Reading side-chain swaps in a minibinder against a NUDIX hydrolase

The target is a NUDIX hydrolase from Proteinivorax, possibly just one domain of it.

Target sequence: MKWKTIDENFIHKSGFMNVKIDTASHPKLGVHQFYRVEMANWVNVVAIDKNDAFILVKQFRHGTKKVTYEVPAGAIDNGETPKEAAIRELQEETGYIGNPVYLGKVEVNPAFLNNFCYLYLMLDCQMLATQNLDLTEDIEIIHLNKKTVQDMLANECISHSLTCLALYKAFEYINKK

Starting minibinder: MRSEKARELFRLQLRAHKQGDPEEAEKQKNALKDELKASGYSDEEVANIMRIIENIMRSDDDQ

The two are predicted to dock like this:
């Protein structure tokens, strides 16, 4: 029925993520070990400017070792609400601010991650300032019309799961209005 | 034109609103407006930015 955690051990502990191995028992399946990763919650932001252009970012991702097209995204800081984090991350990565619409909350990957991603749509975005990137970030801003975004989803040029989900939820919101 | 000071004033305005200090939020709003004008933002850009900030502060995103 339900696993019971017997023991938890850190494999790696940092300010960025914790990697653990749990020992757990199941009344029928016995005792086994499971890897887990603990991270902060995230935001993903679909930003649309006053000309109906989608504001995406392009950056190299170490997990897949290739450049990806993504919506602006980042970790929620301690003491921030998800809305505050969405506003901050959009501004830091693109320089834009916009009118926030909450699109939902999703589990990132409950098989081994403990975190959620909060999805936001930012409407009528206007540039306020230049990018404010971390030392390890190299992020290119791109403006795409809706048709181009749809084509890139269809041909898997945009293939990051959370970015795809955020964009589809944004389309659902826009089409219902 | 896309000054760091504008980003800081934006952040301070939102913080004042979060803290329930409408007089401080209004002061930061006026400081931001002045900074944007001094930095060469067009009247339309300033109006758009002020409108977005008003909407953020009026937002009832509690879902």
């Amino acid at each position: 029925m339900k696993w019971k955690t017997i023991d938890e051990n850190f494999i790696h502990k940092s300010g960025f993520m914790n990697v653990k191995i749990d020992t757990a028992s199941h009344p029928k399946l016995g005792v086994h070990q499971f890897y887990r990763v603990e991270m902060a919650n995230w935001v993903n932001v679909v930003a649309i400017d006053k000309n109906d252009a989608f504001i995406l970012v392009k950056q190299f991702r170490h997990g897949t070792k290739k450049v990806t097209y993504e919506v602006p995204a980042g970790a929620i800081d301690n003491g921030e609400t998800p809305k505050e984090a969405a506003i901050r991350e959009l501004q830091e990565e693109t320089g834009y601010i916009g009118n926030p619409v909450y699109l939902g909350k999703v589990e990132v990957n409950p098989a081994f991650l403990n975190n959620f991603c909060y999805l936001y749509l930012m409407l009528d975005c206007q540039m306020l300032a230049t990018q404010n990137l971390d030392l390890t970030e190299d992020i290119e801003i791109i403006h795409l019309n809706k048709k181009t975004v749809q084509d890139m989803l269809a041909n898997e040029c945009i293939s990051h799961s959370l970015t795809c989900l955020a964009l589809y939820k944004a389309f659902e919101y826009i089409n219902k209005k | 034109m896309r000054s760091e000071k504008a980003r800081e004033l934006f952040r301070l305005q939102l913080r004042a609103h979060k803290q329930g200090d409408p007089e401080e939020a209004e002061k930061q709003k006026n400081a931001l407006k002045d900074e944007l004008k001094a930095s060469g933002y067009s009247d339309e850009e300033v109006a758009n930015i002020m409108r977005i900030i008003e909407n953020i502060m009026r937002s009832d995103d509690d879902q």

All structures and binding effects here are predictions from computer models, not measurements.

Q: The binder's Arg2, in helix 1, rests against target Met127 and Ala129, and its Glu45, in helix 3, against target Gln126. What do R2K and E45S do together?

A: The pair is predicted to be harmless but no help, so the starting design stays. Lys2 makes no lasting contact and Ser45 only grazes Gln126, suggesting that the original contacts are dispensable.

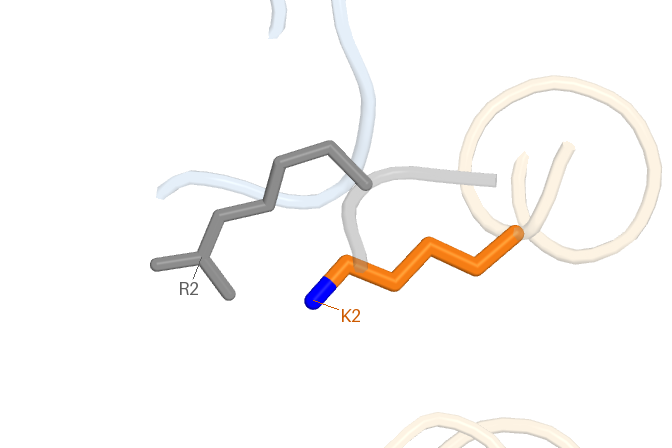
R2K, with the old binder overlaid on the new pose (old side chain gray, new orange); target residues, blue in close-ups, are too distant to appear here. Only one of the repeated predictions is pictured each time, with dashes for its possible hydrogen bonds; the discussion ignores those that don't recur across predictions.

Q: In binder helix 3, Ile56 touches target Ile87 and Pro100, and its backbone hydrogen-bonds to target Lys83. How does I56L fare?

A: Predicted binding is about the same, and the swap is dropped. Leucine loses the hydrogen bond but covers the same nonpolar residues, which probably makes it a fair substitute.

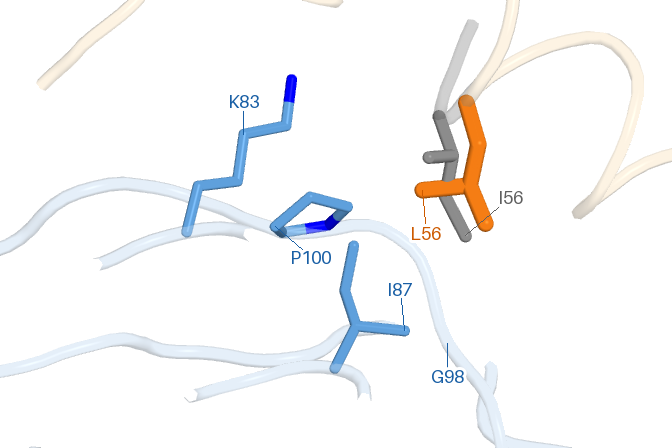
I56L beside target Lys83, Ile87, Gly98 and Pro100.

Q: On the same helix, Asn48 lies against target Lys50 and hydrogen-bonds to Gln126, while Ile52 covers target Ile97 and Gly98. What follows from N48H with I52Q?

A: The result is expected to be a far weaker binder and is discarded. No reliable bound arrangement emerges, so contacts cannot explain the loss or assign it to either swap.

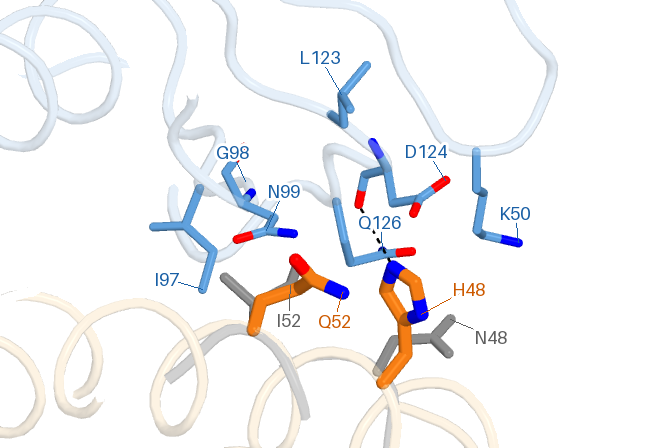
N48H and I52Q near target Lys50, Ile97, Gly98 and Gln126.

Q: The binder's Arg7 stretches from helix 1 across target Gln91, Ala129 and Asn132, hydrogen-bonding to the backbone of Thr130. What does R7Q bring?

A: A predicted loss, so Arg7 stays. Glutamine hydrogen-bonds to Gln91 but no longer reaches the target's 129–132 loop, and losing that hold may be the cost.

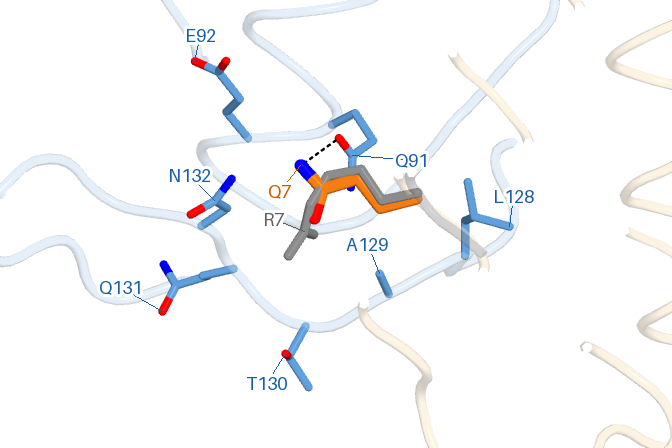
R7Q with target Gln91 and the loop from Leu128 to Asn132.

Q: Lys18, also in binder helix 1, forms a salt bridge with target Glu84 and a hydrogen bond to the Gly79 backbone. What happens with K18L?

A: The swap is predicted to destabilize the complex and is not kept. Leucine still touches Glu84 but can make neither polar interaction. This acidic spot seems to prefer a positive partner.

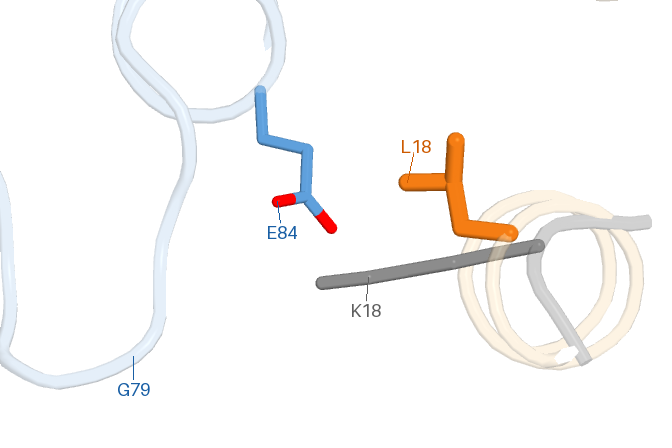
K18L facing target Gly79 and Glu84.

Q: Asp60, late in binder helix 3, has no steady contact with the target. Does D60L matter?

A: It is predicted to bind better and becomes the best design so far. Leu60 settles against target Lys83 and Ile87, plausibly adding nonpolar contact while removing a negative charge near target Glu84. Elsewhere, binder Ile53 meets target Ile97 and binder Gln63 hydrogen-bonds to target Thr81, although binder Ile56 loses hold of Lys83 and Pro100.

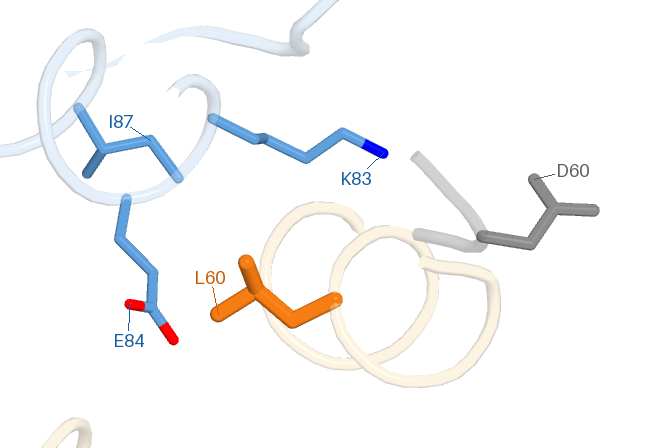
D60L near target Lys83, Glu84 and Ile87, with the old binder overlaid on the new pose.

Q: With Leu60 in place, binder Arg7 also bonds to the target's Gln131 backbone, and binder Ile52 still covers target Ile97 and Gly98. How do R7Y and I52Q fare together?

A: They bring a large predicted loss and are dropped. Tyr7 hydrogen-bonds to target Glu92 and Asn132, and Gln52 to target Asn99, Gln126 and the Asp124 backbone. However, Arg7's backbone bonds vanish, and binder Asn55 and Ser59 lose their bonds to target Asn99 and Lys83. New hydrogen bonds apparently need not repay a disturbed fit, though neither swap is isolated.

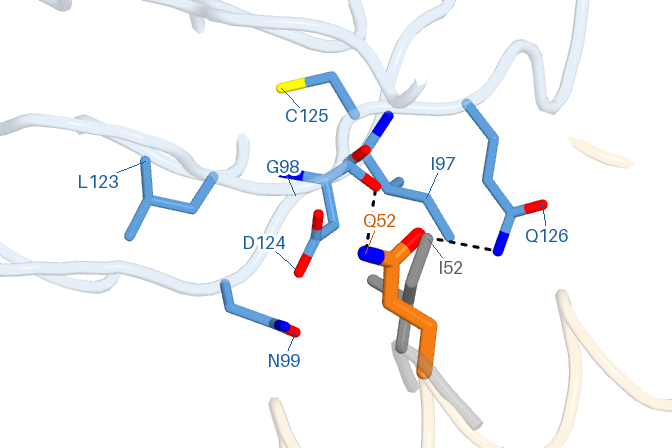
I52Q among target Ile97, Gly98, Asn99, Asp124 and Gln126.

Q: What if those same binder residues, Arg7 by the target's Thr130 loop and Ile52 on its Ile97 and Gly98, take R7E and I52V?

A: Predicted binding hardly moves, and neither is adopted. Glu7 touches target Gln91 and hydrogen-bonds to Asn132, retaining a hold on the loop that Gln7 lacked. Valine, compact and branched like isoleucine, keeps the original contacts, and binder Arg51 gains a salt bridge with target Asp124. Gains and losses may be cancelling.

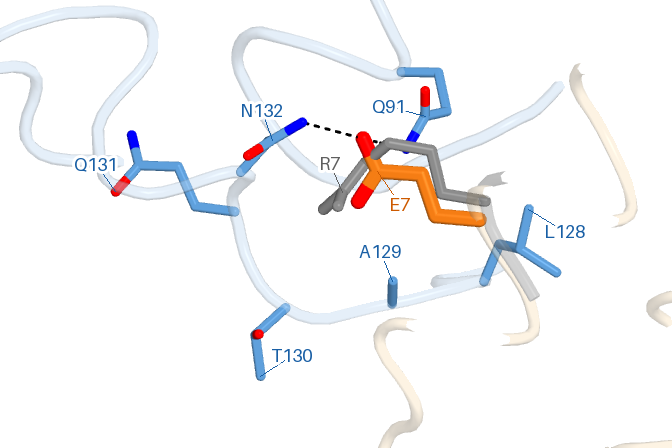
R7E near target Gln91, Thr130, Gln131 and Asn132.

Q: The small Ala6 of binder helix 1 touches target Leu128. What does A6Y do?

A: This design is expected to be a weaker binder and is set aside. Tyrosine also touches Leu128, and binder Ser3 gains a bond to the target's Thr130 backbone, but binder Arg7 leaves target Ala129. The rigid ring may crowd this loop.

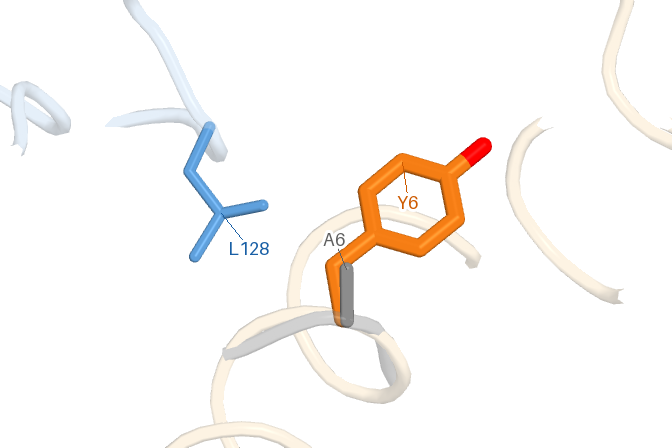
A6Y next to target Leu128.

Q: Ile49, in binder helix 3, sits against target Gln126 and Leu128. How does I49Y turn out?

A: It is predicted to be very harmful, so Ile49 remains. Tyrosine hydrogen-bonds to the target's Met127 backbone, but the bonds from binder Tyr41 to the Leu128 backbone and binder Ser59 to target Lys83 disappear. The larger side chain probably disrupts how the binder sits.

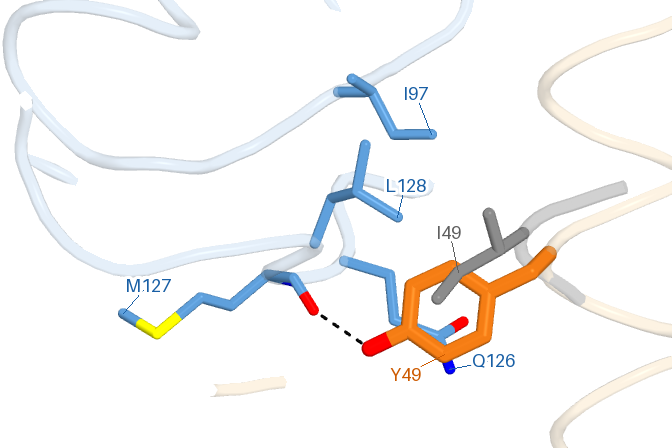
I49Y with target Ile97, Gln126, Met127 and Leu128.

Q: Binder Glu45 now only brushes target Gln126, while binder Ser59, further along helix 3, hydrogen-bonds to target Lys83. What comes of E45N with S59L?

A: The pair is predicted to bind much worse and is abandoned. Asn45 stays marginal, while Leu59 retains only the backbone bond to Lys83 and meets target Pro100. Leucine's bulk is a plausible cause, but the paired swaps leave that uncertain.

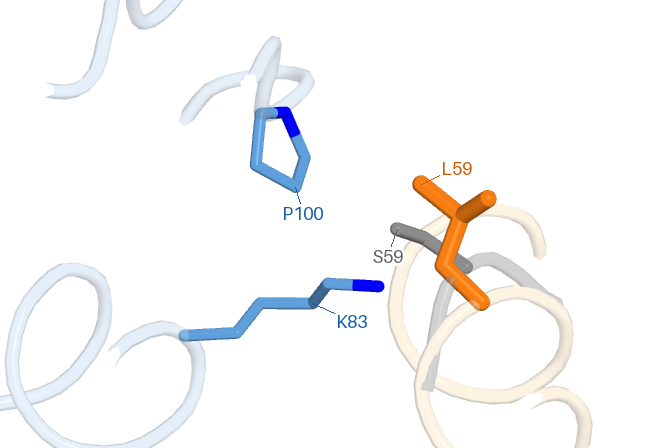
S59L beside target Lys83 and Pro100.

Q: What does I52M do on its own, where the binder's isoleucine covers target Ile97 and Gly98?

A: It is predicted to destabilize the complex greatly and is rejected. Methionine keeps those contacts and extends to target Asn99 and Asp124, while binder Asn55 loses Asn99. Long glutamine also appeared in both heavily penalized pairs here and short valine in a neutral one, so the site seems to suit compact side chains.

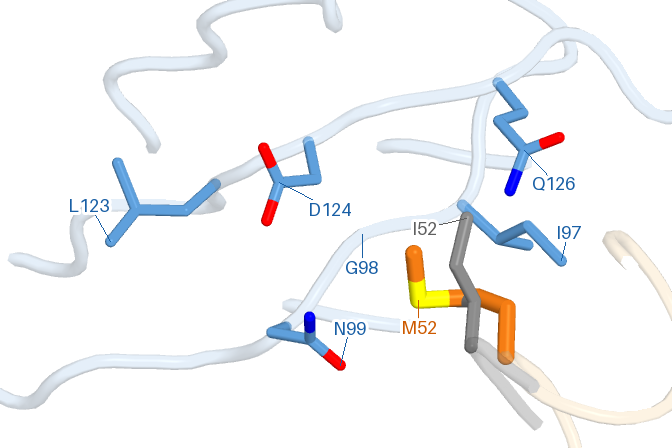
I52M near target Ile97, Gly98, Asn99 and Asp124.

Q: Phe10, in binder helix 1, lies on target Ile87, Ile97 and Leu128, and binder Ile56 touches Ile87. What is the effect of F10Y with I56Q?

A: A predicted gain makes this the best design so far. Tyr10 keeps Ile97 and Leu128 and trades Ile87 for target Gln91. Gln56 stays on Ile87 and hydrogen-bonds to the target's Gly98 backbone. Both plausibly suit the polar border of a nonpolar patch, but their shares of the credit cannot be separated.

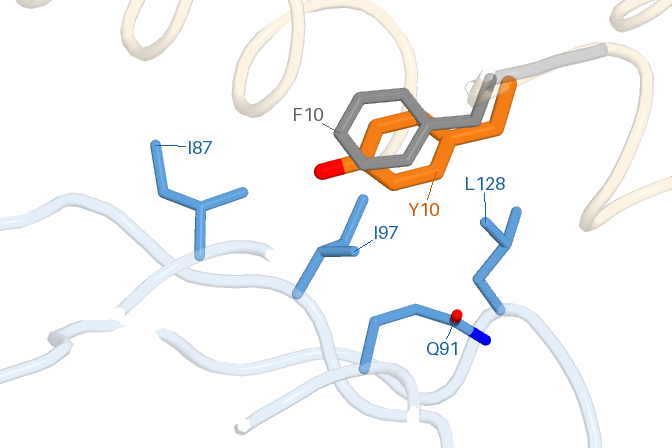
F10Y among target Ile87, Gln91, Ile97 and Leu128.

Q: In this new design, binder Ser59 bonds to target Lys83 through both side chain and backbone. What does S59A change?

A: Very little in predicted binding, and serine stays. Alanine keeps the backbone bond and touches target Pro100. The hydroxyl thus looks dispensable, hinting that size was the trouble with leucine.

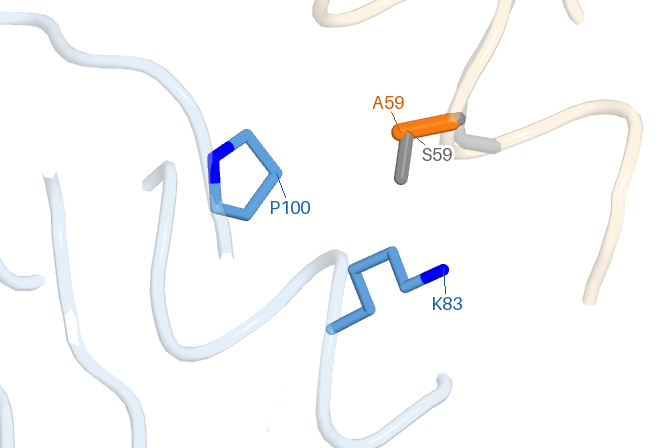
S59A with target Lys83 and Pro100.

Q: Binder Glu45 still makes only glancing contact with target Gln126. How about E45Y?

A: The swap is predicted to be neutral and is not carried forward. Tyrosine leans on Gln126 and bonds to the target's Met127 backbone, but binder Tyr41 and Asn55 lose their bonds to target Leu128 and Asn99. The exchange appears roughly even.

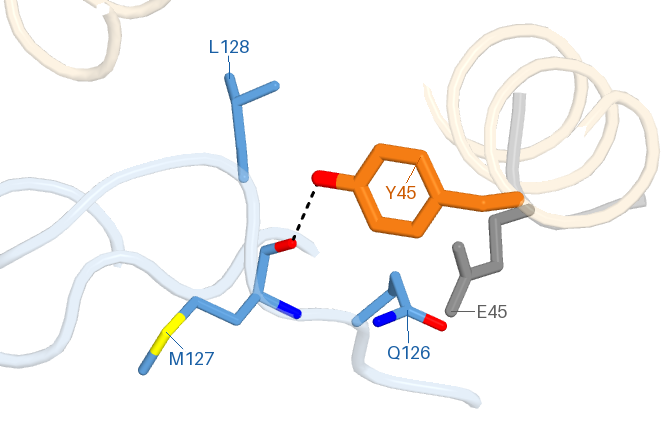
E45Y alongside target Gln126, Met127 and Leu128.

Q: Gln63, the binder's last residue, touches and hydrogen-bonds to target Thr81. What happens with Q63W?

A: The design is predicted to bind worse, so glutamine is retained. Tryptophan finds no stable contact, probably giving up a useful polar interaction for nothing.

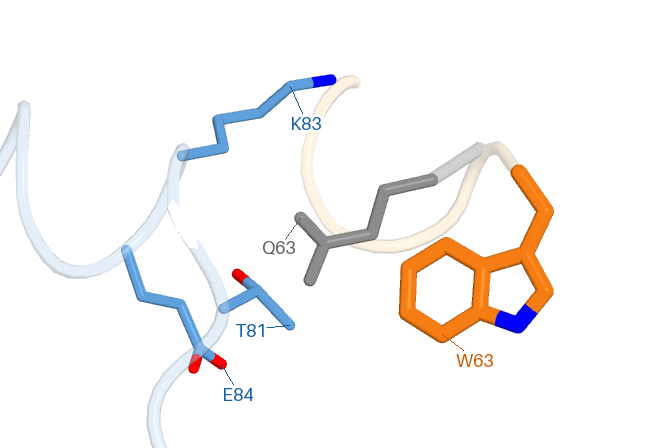
Q63W near target Thr81, Lys83 and Glu84.

Q: Binder Gln56 rests on target Ile87 and bonds to the Gly98 backbone. Where does Q56F lead?

A: To a large predicted loss, and it is dropped. Phenylalanine touches target Lys83, Glu84 and Ile87 without the hydrogen bond. Binder Tyr10 loses target Gln91 and Ile97, and binder Ile49 loses target Leu128. Since isoleucine and leucine were tolerated earlier, the ring's bulk is the likelier problem.

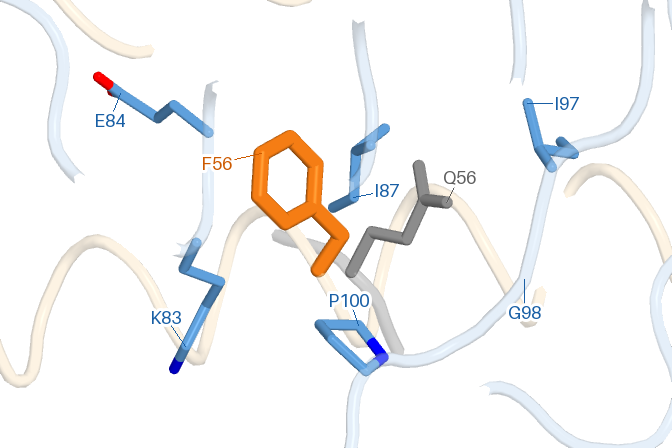
Q56F with target Lys83, Glu84, Ile87 and Gly98.

Q: And Q56E, at that same binder contact with target Ile87 and Gly98?

A: This is expected to be a much weaker binder, so Gln56 stays. Glutamate has nearly the same shape and still touches Ile87, but cannot donate a hydrogen bond to the backbone. Partly burying an unpaired charge probably adds to the cost.

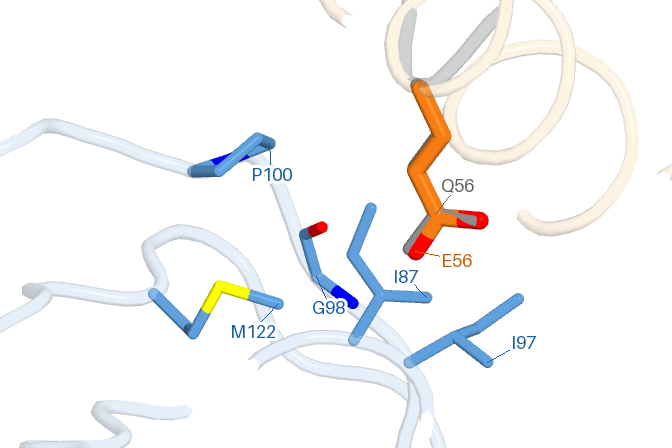
Q56E near target Ile87, Ile97, Gly98 and Pro100.

Q: Binder Ala6 now scarcely reaches target Leu128. What does A6R do?

A: It is predicted to stabilize the complex and is kept. Arginine hydrogen-bonds to the Leu128 backbone, and binder Ser3 gains a bond to target Thr130. Unlike tyrosine's ring, a long flexible side chain can apparently reach this backbone without crowding the loop.

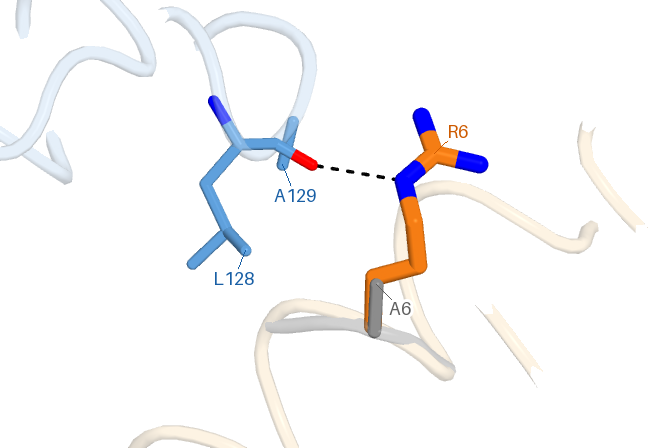
A6R beside target Leu128 and Ala129.

The best design overall carries D60L, F10Y, I56Q and A6R, and is predicted to bind far better than the starting design, with a confidently modelled interface.

Final sequence: MRSEKRRELYRLQLRAHKQGDPEEAEKQKNALKDELKASGYSDEEVANIMRIIENQMRSLDDQ

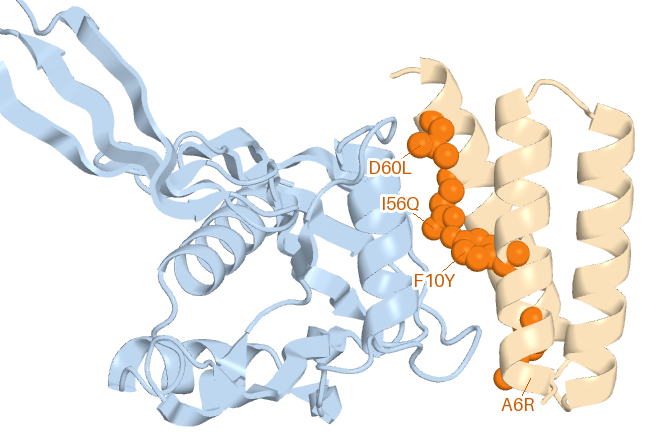
The final complex, with the target pale blue, the binder pale orange and the changed side chains as orange spheres.

The predictions favor a binder that covers the target's nonpolar Ile87, Ile97 and Leu128 with well-fitting side chains: an aromatic ring at binder position 10, isoleucine at 49, a compact branched residue at 52 and leucine at 60. Glutamine at 56 touches this patch while bonding to the target's Gly98 backbone.

Around the patch, they favor polar partners: binder Arg6 and Arg7 for the target's loop backbone from Leu128 to Gln131, binder Lys18 for target Glu84, and binder Gln63 for target Thr81. Binder position 59 seems best kept small, while 2 and 45 appear more forgiving.

They disfavor rings at binder positions 6, 49, 56 and 63, long side chains at 52, a negative charge at 56, and new contacts that come at the expense of the neighbors' fit.